# An antibody Fv against a DUF3489 domain-containing protein

The target was a DUF3489 domain-containing protein from Erythrobacteraceae, possibly a single domain of it: MARSAKAISNPVITDSPLPRPSKIDAVIALLRRSEGATLGEIIDQTGWQPHSTRAVLTGLRKKGHTLEKAKRDEVTCYRIAEPA

The starting binder was an antibody Fv with these variable domains: VH: EVQLLESGGGLVQPGGSLRLSCAASGFTIRYSTMSWVRQAPGKGLEWVSSIGFGTGNTYYADSVKGRFTISRDNSKNTLYLQMNSLRAEDTAVYYCARITFADPDSTEDVIVWGQGTTVTVSS VL: QAVLTQPASLSASPGASASLTCTLRSGFSVGGFDIYWYQQKPGSPPQYLLRYFTDSDKQQGSGVPSRFSGSKDASANAGILLISGLQSEDEADYYCMIVDQGAEVFGGGTKLTVL

This is the structural model for those sequences.
Amino acid sequence: MARSAKAISNPVITDSPLPRPSKIDAVIALLRRSEGATLGEIIDQTGWQPHSTRAVLTGLRKKGHTLEKAKRDEVTCYRIAEPA
Amino acid sequence: EVQLLESGGGLVQPGGSLRLSCAASGFTIRYSTMSWVRQAPGKGLEWVSSIGFGTGNTYYADSVKGRFTISRDNSKNTLYLQMNSLRAEDTAVYYCARITFADPDSTEDVIVWGQGTTVTVSS
Amino acid sequence: QAVLTQPASLSASPGASASLTCTLRSGFSVGGFDIYWYQQKPGSPPQYLLRYFTDSDKQQGSGVPSRFSGSKDASANAGILLISGLQSEDEADYYCMIVDQGAEVFGGGTKLTVL
């Protein structure tokens, strides 16, 4: 009877359809918010396993993004710094 | 300091209902994955339900689907478990837990447990 | 569906080491999961010990002594909790856990007795 509540944000809040990998774009959008995102927020948005999510963050740094770390309620939070 | 305090346990007859609460302090529950895990007398840990960040997804063990509902009230920083159609096998200590999924460089505990609240389902 | 299997009990002497195994059901690879470990003493809630994915991707819980460490045995498809320099206070139940598609999967727990 009761169904699992899904996140209000649709899995396609970023452009999910073929042929693009919209989940990466959604992650970048979360990270560009002024409040950034915690690892758990990214996992909830994407459905990725935690280790895969950590690897994506490393990959974004390798691609030249500047990821800043901060604490939000004693939880590590990540944000893409605005380019100059 | 992160702390979780469960309440709402008690004695209830089969078919009855209870609502468990978990008051959180030291963090905002909106930004964490929250879980309920139970432990029947003399038994191991059994996951019951989880709710994700923000407007996150909910997940339920097969044994409780359709009977239990996890929710949170961000204004009260409180997690809930509404338990309906209770059965004898639901008798357990119910723990509230927070999961952060921090990266390897993080120093915070990735999981924090509450003290538990006892539910007894008995005729 | 993922299943974790732990031996029901294990005994070891003070000062020795204990190796607690957490075997993942065939059809799933332990290499693809974070393995979480918890300690539970009688009458108390579980306490987080550590998480292990790889030697370069692991996390020790706050205040958890370094004599607790995690690893994996790929040939046995198992996570391992190693407790070295056993002390009487290490007598407890130990649980492993993974997260599989939003579900938390616990092992059945191992009762460690320190003789």
């Amino acid at each position: 009877m009761a169904r699992s509540a899904k996140a209000i944000s649709n899995p396609v809040i970023t452009d999910s359809p073929l042929p693009r990998p919209s989940k990466i774009d959604a992650v970048i959008a979360l990270l560009r918010r002024s409040e950034g995102a915690t690892l758990g927020e990214i996992i909830d948005q994407t459905g990725w396993q935690p280790h895969s999510t950590r690897a994506v963050l490393t990959g974004l740094r390798k691609k030249g993004h500047t990821l800043e770390k901060a604490k939000r309620d004693e939880v590590t939070c990540y944000r893409i710094a605005e380019p100059a | 300091e992160v702390q979780l305090l469960e309440s709402g346990g008690g004695l209830v007859q089969p078919g009855g209902s209870l609502r468990l609460s978990c008051a959180a302090s030291g963090f905002t529950i909106r930004y964490s994955t929250m879980s309920w895990v139970r432990q029947a007398p003399g038994k191991g840990l059994e996951w019951v339900s989880s709710i994700g960040f923000g407007t996150g997804n909910t997940y339920y063990a097969d044994s409780v689907k359709g009977r239990f509902t996890i929710s949170r009230d961000n204004s009260k920083n409180t997690l809930y478990l509404q338990m309906n159609s209770l059965r004898a096998e639901d008798t357990a200590v119910y723990y509230c837990a927070r999961i952060t999924f921090a990266d390897p460089d993080s120093t915070e505990d990735v999981i924090v447990w509450g003290q538990g609240t006892t539910v007894t389902v008995s005729s | 569906q993922a299943v974790l299997t732990q031996p029901a009990s294990l005994s070891a002497s003070p000062g020795a080491s204990a190796s607690l195994t957490c075997t993942l059901r065939s059809g799933f690879s332990v290499g693809g999961f974070d393995i979480y470990w918890y300690q539970q003493k009688p009458g108390s809630p579980p306490q987080y010990l550590l998480r292990y994915f790889t030697d370069s991707d692991k996390q020790q819980g706050s205040g958890v002594p370094s004599r607790f460490s995690g690893s994996k045995d790929a040939s046995a498809n198992a996570g391992i909790l190693l407790i070295s320099g056993l002390q009487s206070e290490d007598e407890a139940d130990y649980y492993c856990m993974i997260v599989d598609q939003g579900a938390e999967v616990f092992g059945g727990g191992t009762k460690l007795t320190v003789l």

The site on the target was partly helical, with Leu39, Gly40, Glu41, Ile43 and Asp44 in one stretch and Pro50, His51 and Arg54 in another. Strands supplied Lys69, Lys71, Arg72, Val75, Thr76 and Tyr78, and loops added Thr38, Gln49, Asp73 and Glu74.

Binder residues are labelled heavy or light, and all others belong to the target. Numbering runs sequentially along each chain. All structures and effects on binding were computed, and none was tested by experiment.

## CDR-L3 and Pro50

The first mutant carried light V99Y. The old valine had no contacts that could be assigned, because the starting Fv could not be placed reliably on the target. The change was predicted to be helpful, and this mutant became the working design. Light Tyr99 rested against Pro50 and made a backbone hydrogen bond to Gln49. Aromatic rings stack well on proline, so the tyrosine probably offered an anchor that the shorter valine could not.

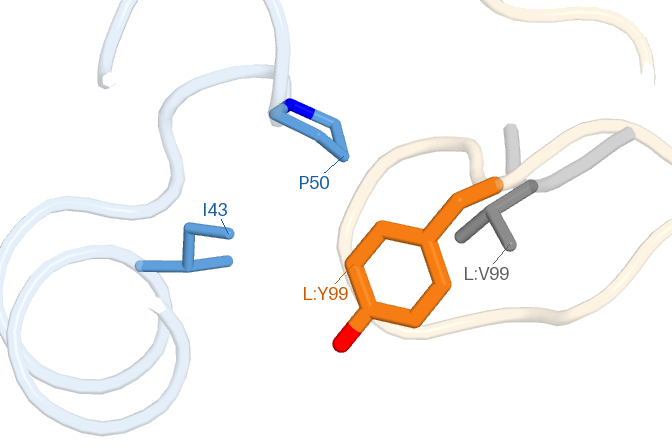
Light V99Y is shown with target Ile43 and Pro50, with the old side chain in gray, the new one in orange and the target residues in blue. Here and below, any dashes link polar atoms that lie close in one sampled model; the text counts only contacts that most of the models share.

## CDR-L1 and CDR-H2 along the helices

Heavy G52R was paired with light G32N. Heavy Gly52, in CDR-H2, had only grazed Asp44, while the backbone of light Gly32, in CDR-L1, had hydrogen-bonded to His51. The mutant scored below the working design and was dropped. Light Asn32 kept the backbone bond, and heavy Arg52 packed against Asp44 and formed a salt bridge with it. However, heavy Asn57 lost its packing and a hydrogen bond with Asp44, and light Asp34 lost its bond to the His51 backbone. The new ion pair may have cost more in neighboring contacts than it returned.

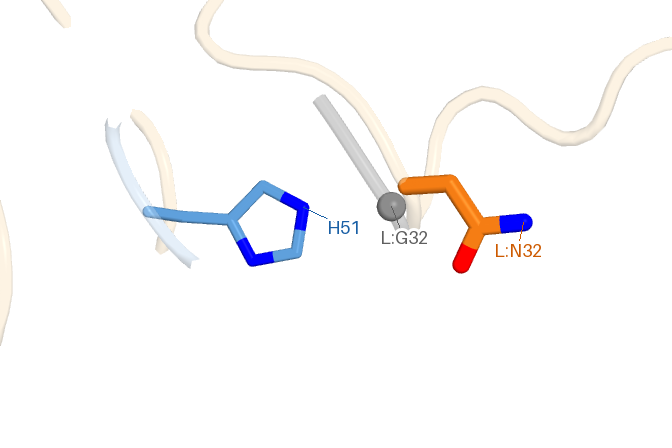
Light G32N is shown beside target His51.

Light G32R and light Y36A replaced that same CDR-L1 glycine and a tyrosine that had brushed Pro50. Their predicted effect was negative, and neither was kept. Light Arg32 only skimmed Gln49 and His51, without the backbone bond, and light Ala36 made no lasting contact. Farther away, heavy Thr28 exchanged packing for a backbone hydrogen bond at Asp73, and heavy Arg98 bonded to the Asp73 backbone. Glycine may suit the loop's shape at light 32, although both replacements came with a second change.

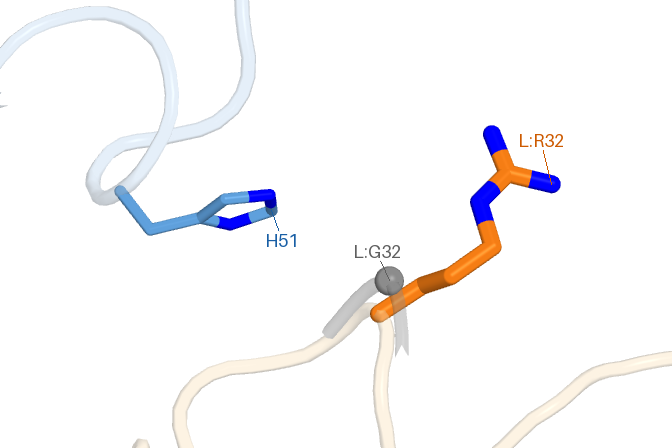
Light G32R appears with target His51.

Light D34N altered a CDR-L1 aspartate that had formed a salt bridge with Arg54 and a hydrogen bond to the His51 backbone. It was predicted to be very harmful, so the aspartate stayed. The Fv no longer had a dependable placement. Asparagine has nearly the same shape as aspartate but no charge, which suggested that the charge facing Arg54 was important.

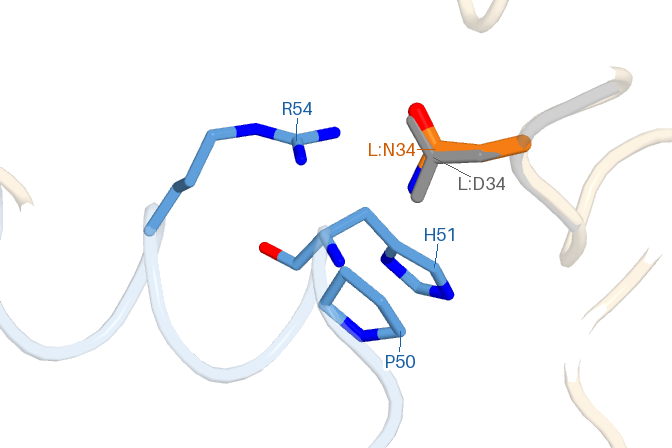
Light D34N is overlaid on the working design's pose, with target Pro50, His51 and Arg54.

Light D34Y put an aromatic ring in place of the same partner of His51 and Arg54. This mutant scored far below the working design and was set aside, its binding mode uncertain. A larger surface apparently could not substitute for the compact carboxylate.

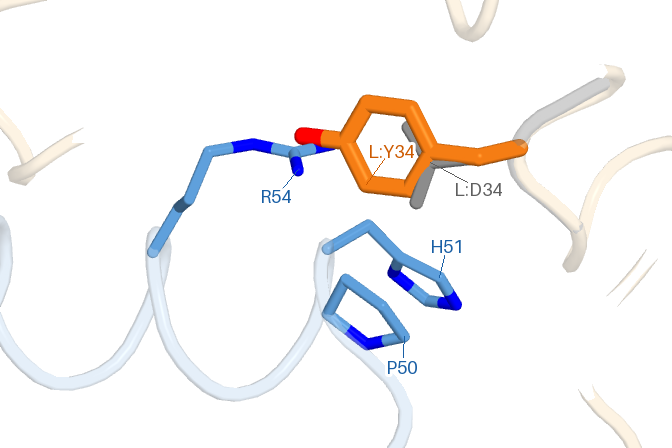
Light D34Y is superimposed on the working design's pose, near target Pro50, His51 and Arg54.

## CDR-H3 and the surroundings of Arg54

Heavy F101R changed a CDR-H3 phenylalanine that had lain against Gly40, Ile43 and Pro50. The predicted effect was strongly negative, and the phenylalanine was retained. No convincing arrangement of the complex emerged. This largely nonpolar patch probably could not compensate for stripping water from a charged arginine.

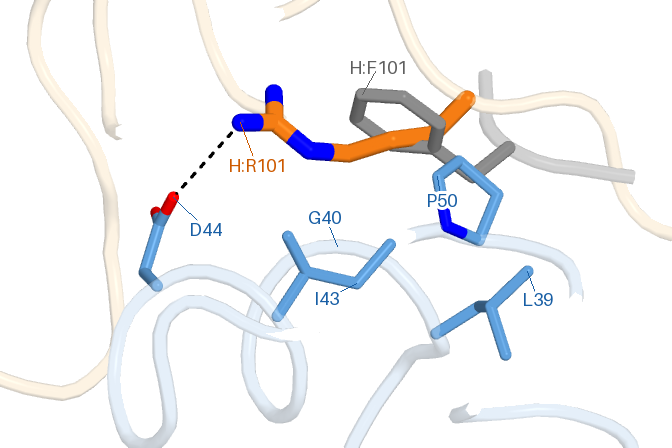
Heavy F101R is shown among target Leu39, Gly40, Ile43, Asp44 and Pro50.

At the adjacent position, heavy A102W replaced an alanine in marginal contact with Leu39 and Arg54. The mutant scored far below the working design and was discarded. Its position on the target was unresolved, plausibly because the indole was hard to accommodate in this loop. Sparse contact need not mean spare room.

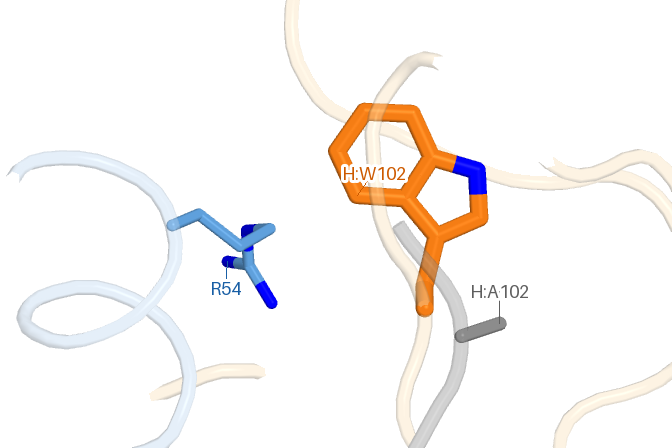
Heavy A102W is drawn with target Arg54.

Light Y36F came together with light R51P. Light Tyr36 had just reached Pro50, and light Arg51, a framework residue, had sat near the similarly charged Arg54. The pair was predicted to be very harmful and was not carried forward. With no trustworthy model of the complex, contacts could not explain the result. Proline may have disturbed the framework enough to outweigh any relief from repulsion, but loss of the tyrosine hydroxyl could also have mattered.

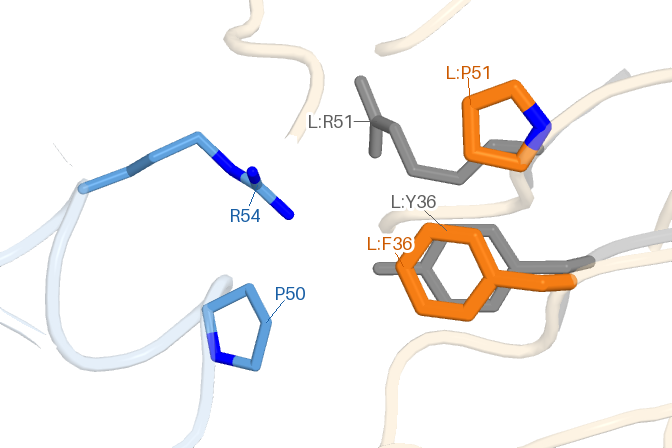
Light R51P and light Y36F are shown with target Pro50 and Arg54.

## CDR-H3 and the target's strands

Heavy D103W and heavy D105W were made together. Heavy Asp103 had packed against Arg54 and hydrogen-bonded to Tyr78, while heavy Asp105 had formed a salt bridge with Lys69. The predicted effect was large and negative, so both aspartates stayed. The Fv could not be positioned with confidence. Two bulky, neutral rings were probably a poor match for this basic surface, though their separate effects were unknown.

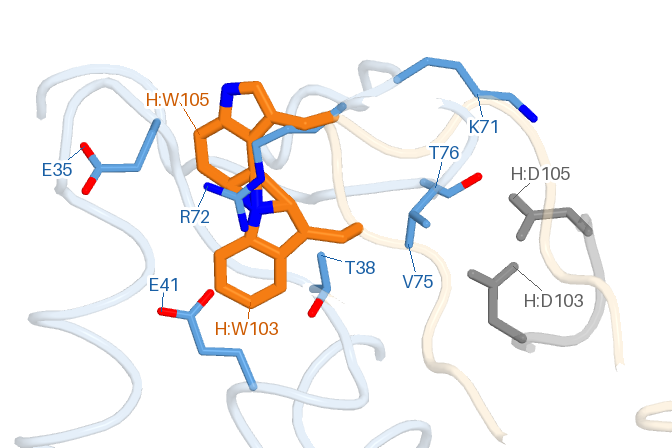
Heavy D103W and heavy D105W are overlaid on the working design's pose, with target residues including Thr38, Glu41, Lys71, Arg72 and Val75.

Heavy D105S changed only the partner of Lys69. It scored far below the working design and was rejected. Again the model gave no reliable placement. Since serine is small and polar, lost charge was a likelier cause than crowding, and the same loss could have contributed in the tryptophan pair.

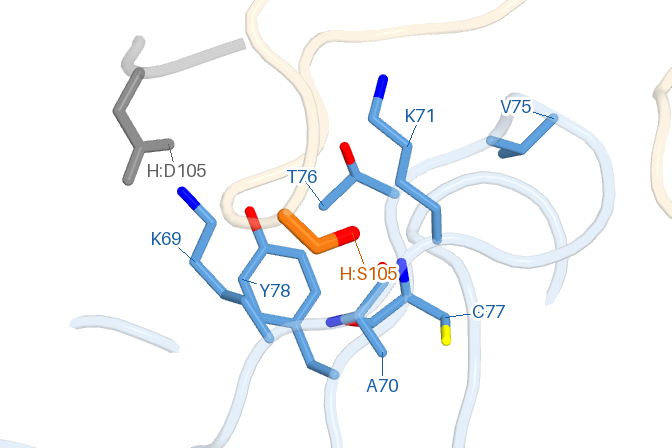
Heavy D105S is laid over the working design's pose, with target residues including Lys69, Lys71, Thr76 and Tyr78.

The next mutant combined heavy E108H with light D34L. Heavy Glu108 had made a salt bridge with Lys71, packed against Val75 and hydrogen-bonded to both the side chain and backbone of Thr76. Light Asp34 had engaged His51 and Arg54. The combination was predicted to be very harmful and was dropped. No new contacts could be read with confidence. Other replacements of light Asp34 had produced large losses alone, so this mutant could not establish how much heavy Glu108 mattered.

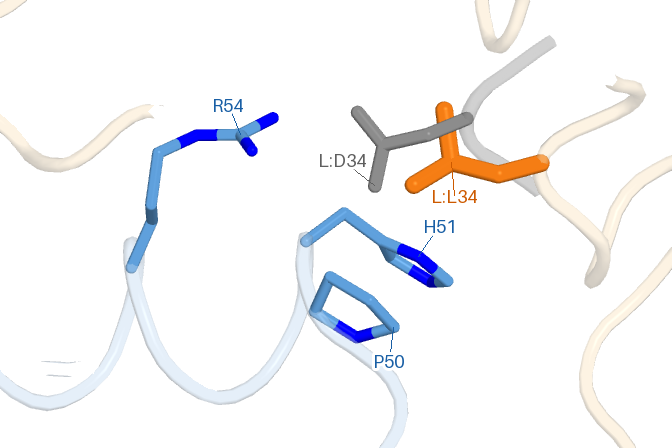
Light D34L is shown with target Pro50, His51 and Arg54.

## CDR-H3 and CDR-L2 near Leu39 and Arg54

Heavy T100P and heavy A102S flanked heavy Phe101. The threonine had made only glancing contact with Val75, as had the alanine with Leu39 and Arg54. This mutant scored above the working design and replaced it. The new residues also touched little, with heavy Pro100 grazing Gly40 and heavy Ser102 grazing Leu39 and Arg54.

Elsewhere, heavy Asp109 gained a salt bridge with Lys71, heavy Asn57 a backbone hydrogen bond to Asp44, and heavy Arg98 a bond to the Glu74 backbone, while light Phe33 stopped packing against Gln49. The benefit was therefore probably indirect, perhaps through the shape of CDR-H3, and could not be credited to either change alone.

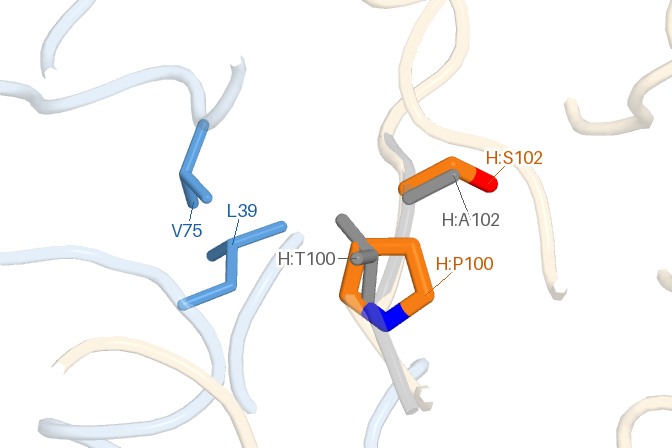
Heavy A102S and heavy T100P appear with target Leu39 and Val75.

On this background, heavy S102W was combined with light D57F. The serine had lightly touched Leu39 and Arg54, and light Asp57, in CDR-L2, had packed against Arg54 and formed a salt bridge with it. The predicted effect was negative, leaving the working design unchanged.

Light Phe57 kept the packing but lost the salt bridge, and heavy Trp102 made a backbone hydrogen bond to Arg54. Heavy Tyr31, heavy Tyr59 and heavy Asp103 gained contacts, but heavy Thr55 and heavy Gly56 lost their backbone bonds to Asp44. Either the missing charge or the added bulk could have been responsible, and bulk would agree with the result for heavy A102W.

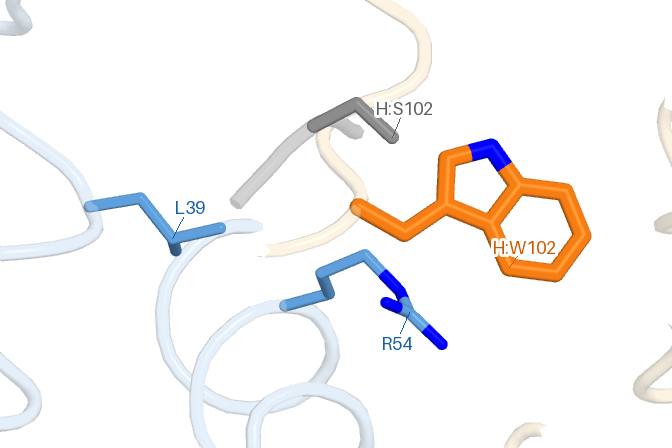
Heavy S102W is drawn with target Leu39 and Arg54.

## CDR-H2, CDR-H1 and the helix carrying Asp44

Heavy F53A and heavy T55S both lay in CDR-H2. The phenylalanine had rested on Glu41 and made a backbone hydrogen bond to Asp44. The threonine had bonded to Asp44 through both backbone and side chain, and had packed against Gln45. Together the changes were predicted to be helpful, and both entered the working design.

Heavy Ala53 sat against Gly40 and Glu41 without the bond to Asp44, and heavy Ser55 kept only its backbone bond. Heavy Tyr31 gained a backbone hydrogen bond to Thr38, while heavy Phe101 lost its packing against Gly40. Smaller side chains may together have let the loop fit the helix more comfortably, even at the cost of some contacts.

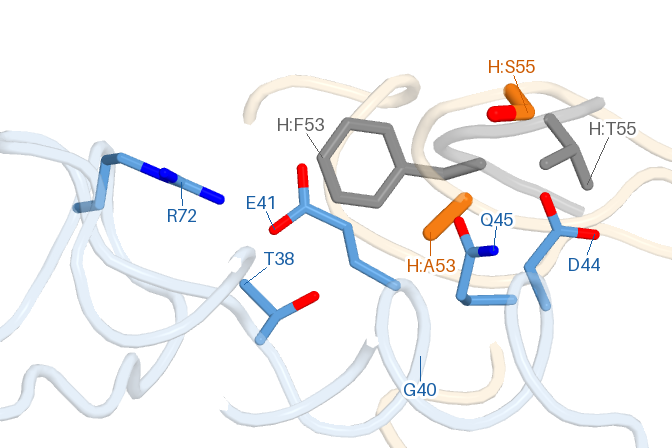
Heavy F53A and heavy T55S are shown with target Thr38, Gly40, Glu41, Asp44, Gln45 and Arg72.

Heavy S32I and heavy G56K replaced a CDR-H1 serine that had skimmed Val75 and a CDR-H2 glycine whose backbone had bonded to Asp44. The mutant scored far below the working design and was not kept. The Fv shifted on the target, and neither new residue held a steady contact. Heavy Ser55 also lost its bond to Asp44, and heavy Asn57 its packing there. The turn around Asp44 may have needed glycine's backbone freedom, though the isoleucine could have contributed.

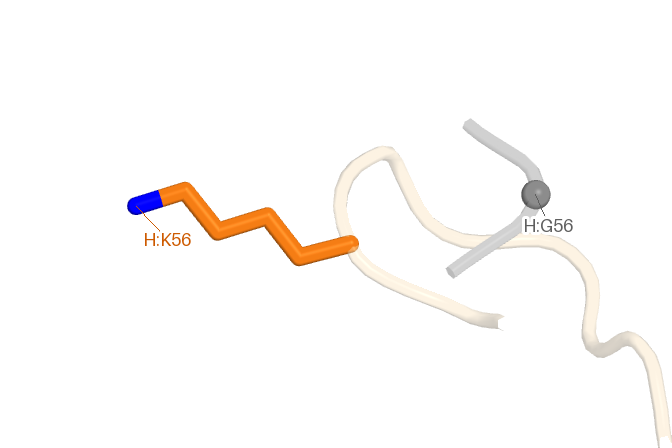
Heavy G56K is shown with the previous binder overlaid on the new pose, with no target residue near enough to be drawn.

## The interface as a whole

The best design carried light V99Y together with heavy F53A, T55S, T100P and A102S. It scored far above the starting Fv, and its interface was predicted with moderate confidence.

Its sequence was: VH: EVQLLESGGGLVQPGGSLRLSCAASGFTIRYSTMSWVRQAPGKGLEWVSSIGAGSGNTYYADSVKGRFTISRDNSKNTLYLQMNSLRAEDTAVYYCARIPFSDPDSTEDVIVWGQGTTVTVSS VL: QAVLTQPASLSASPGASASLTCTLRSGFSVGGFDIYWYQQKPGSPPQYLLRYFTDSDKQQGSGVPSRFSGSKDASANAGILLISGLQSEDEADYYCMIYDQGAEVFGGGTKLTVL

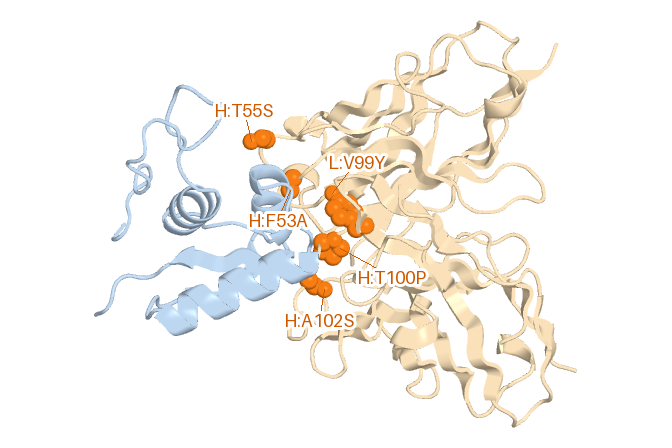
The whole final complex is shown with the target in pale blue, the binder in pale orange and the side chains that differ from the start as orange spheres.

The predictions favored acidic side chains facing the target's basic residues. In the best design, light Asp34 and light Asp57 paired with Arg54, heavy Asp103 with Lys69, and heavy Glu108 and heavy Asp109 with Lys71. Single changes gave the clearest support for light Asp34 and heavy Asp105, although the latter was not among the main contacts in the final model.

They also favored aromatic rings on the nonpolar patch, with heavy Phe101 against Ile43 and Pro50 and light Tyr99 against Pro50. Light Phe53 covered His51, and heavy Thr28 and heavy Tyr31 met the region around Asp73, though these positions were never varied. Along the helix carrying Asp44, the preferred CDR-H2 was compact, with heavy Ala53 providing packing and heavy Ser55, Gly56 and Asn57 providing backbone hydrogen bonds. In CDR-H3, heavy Pro100 and heavy Ser102 were favored as a pair.

The predictions argued against neutralizing the interface acids, placing a positive charge at heavy 101 or putting a bulky ring at heavy 102. Less directly, the paired changes cautioned against proline at light 51 and against replacing the glycines at heavy 52, heavy 56 and light 32.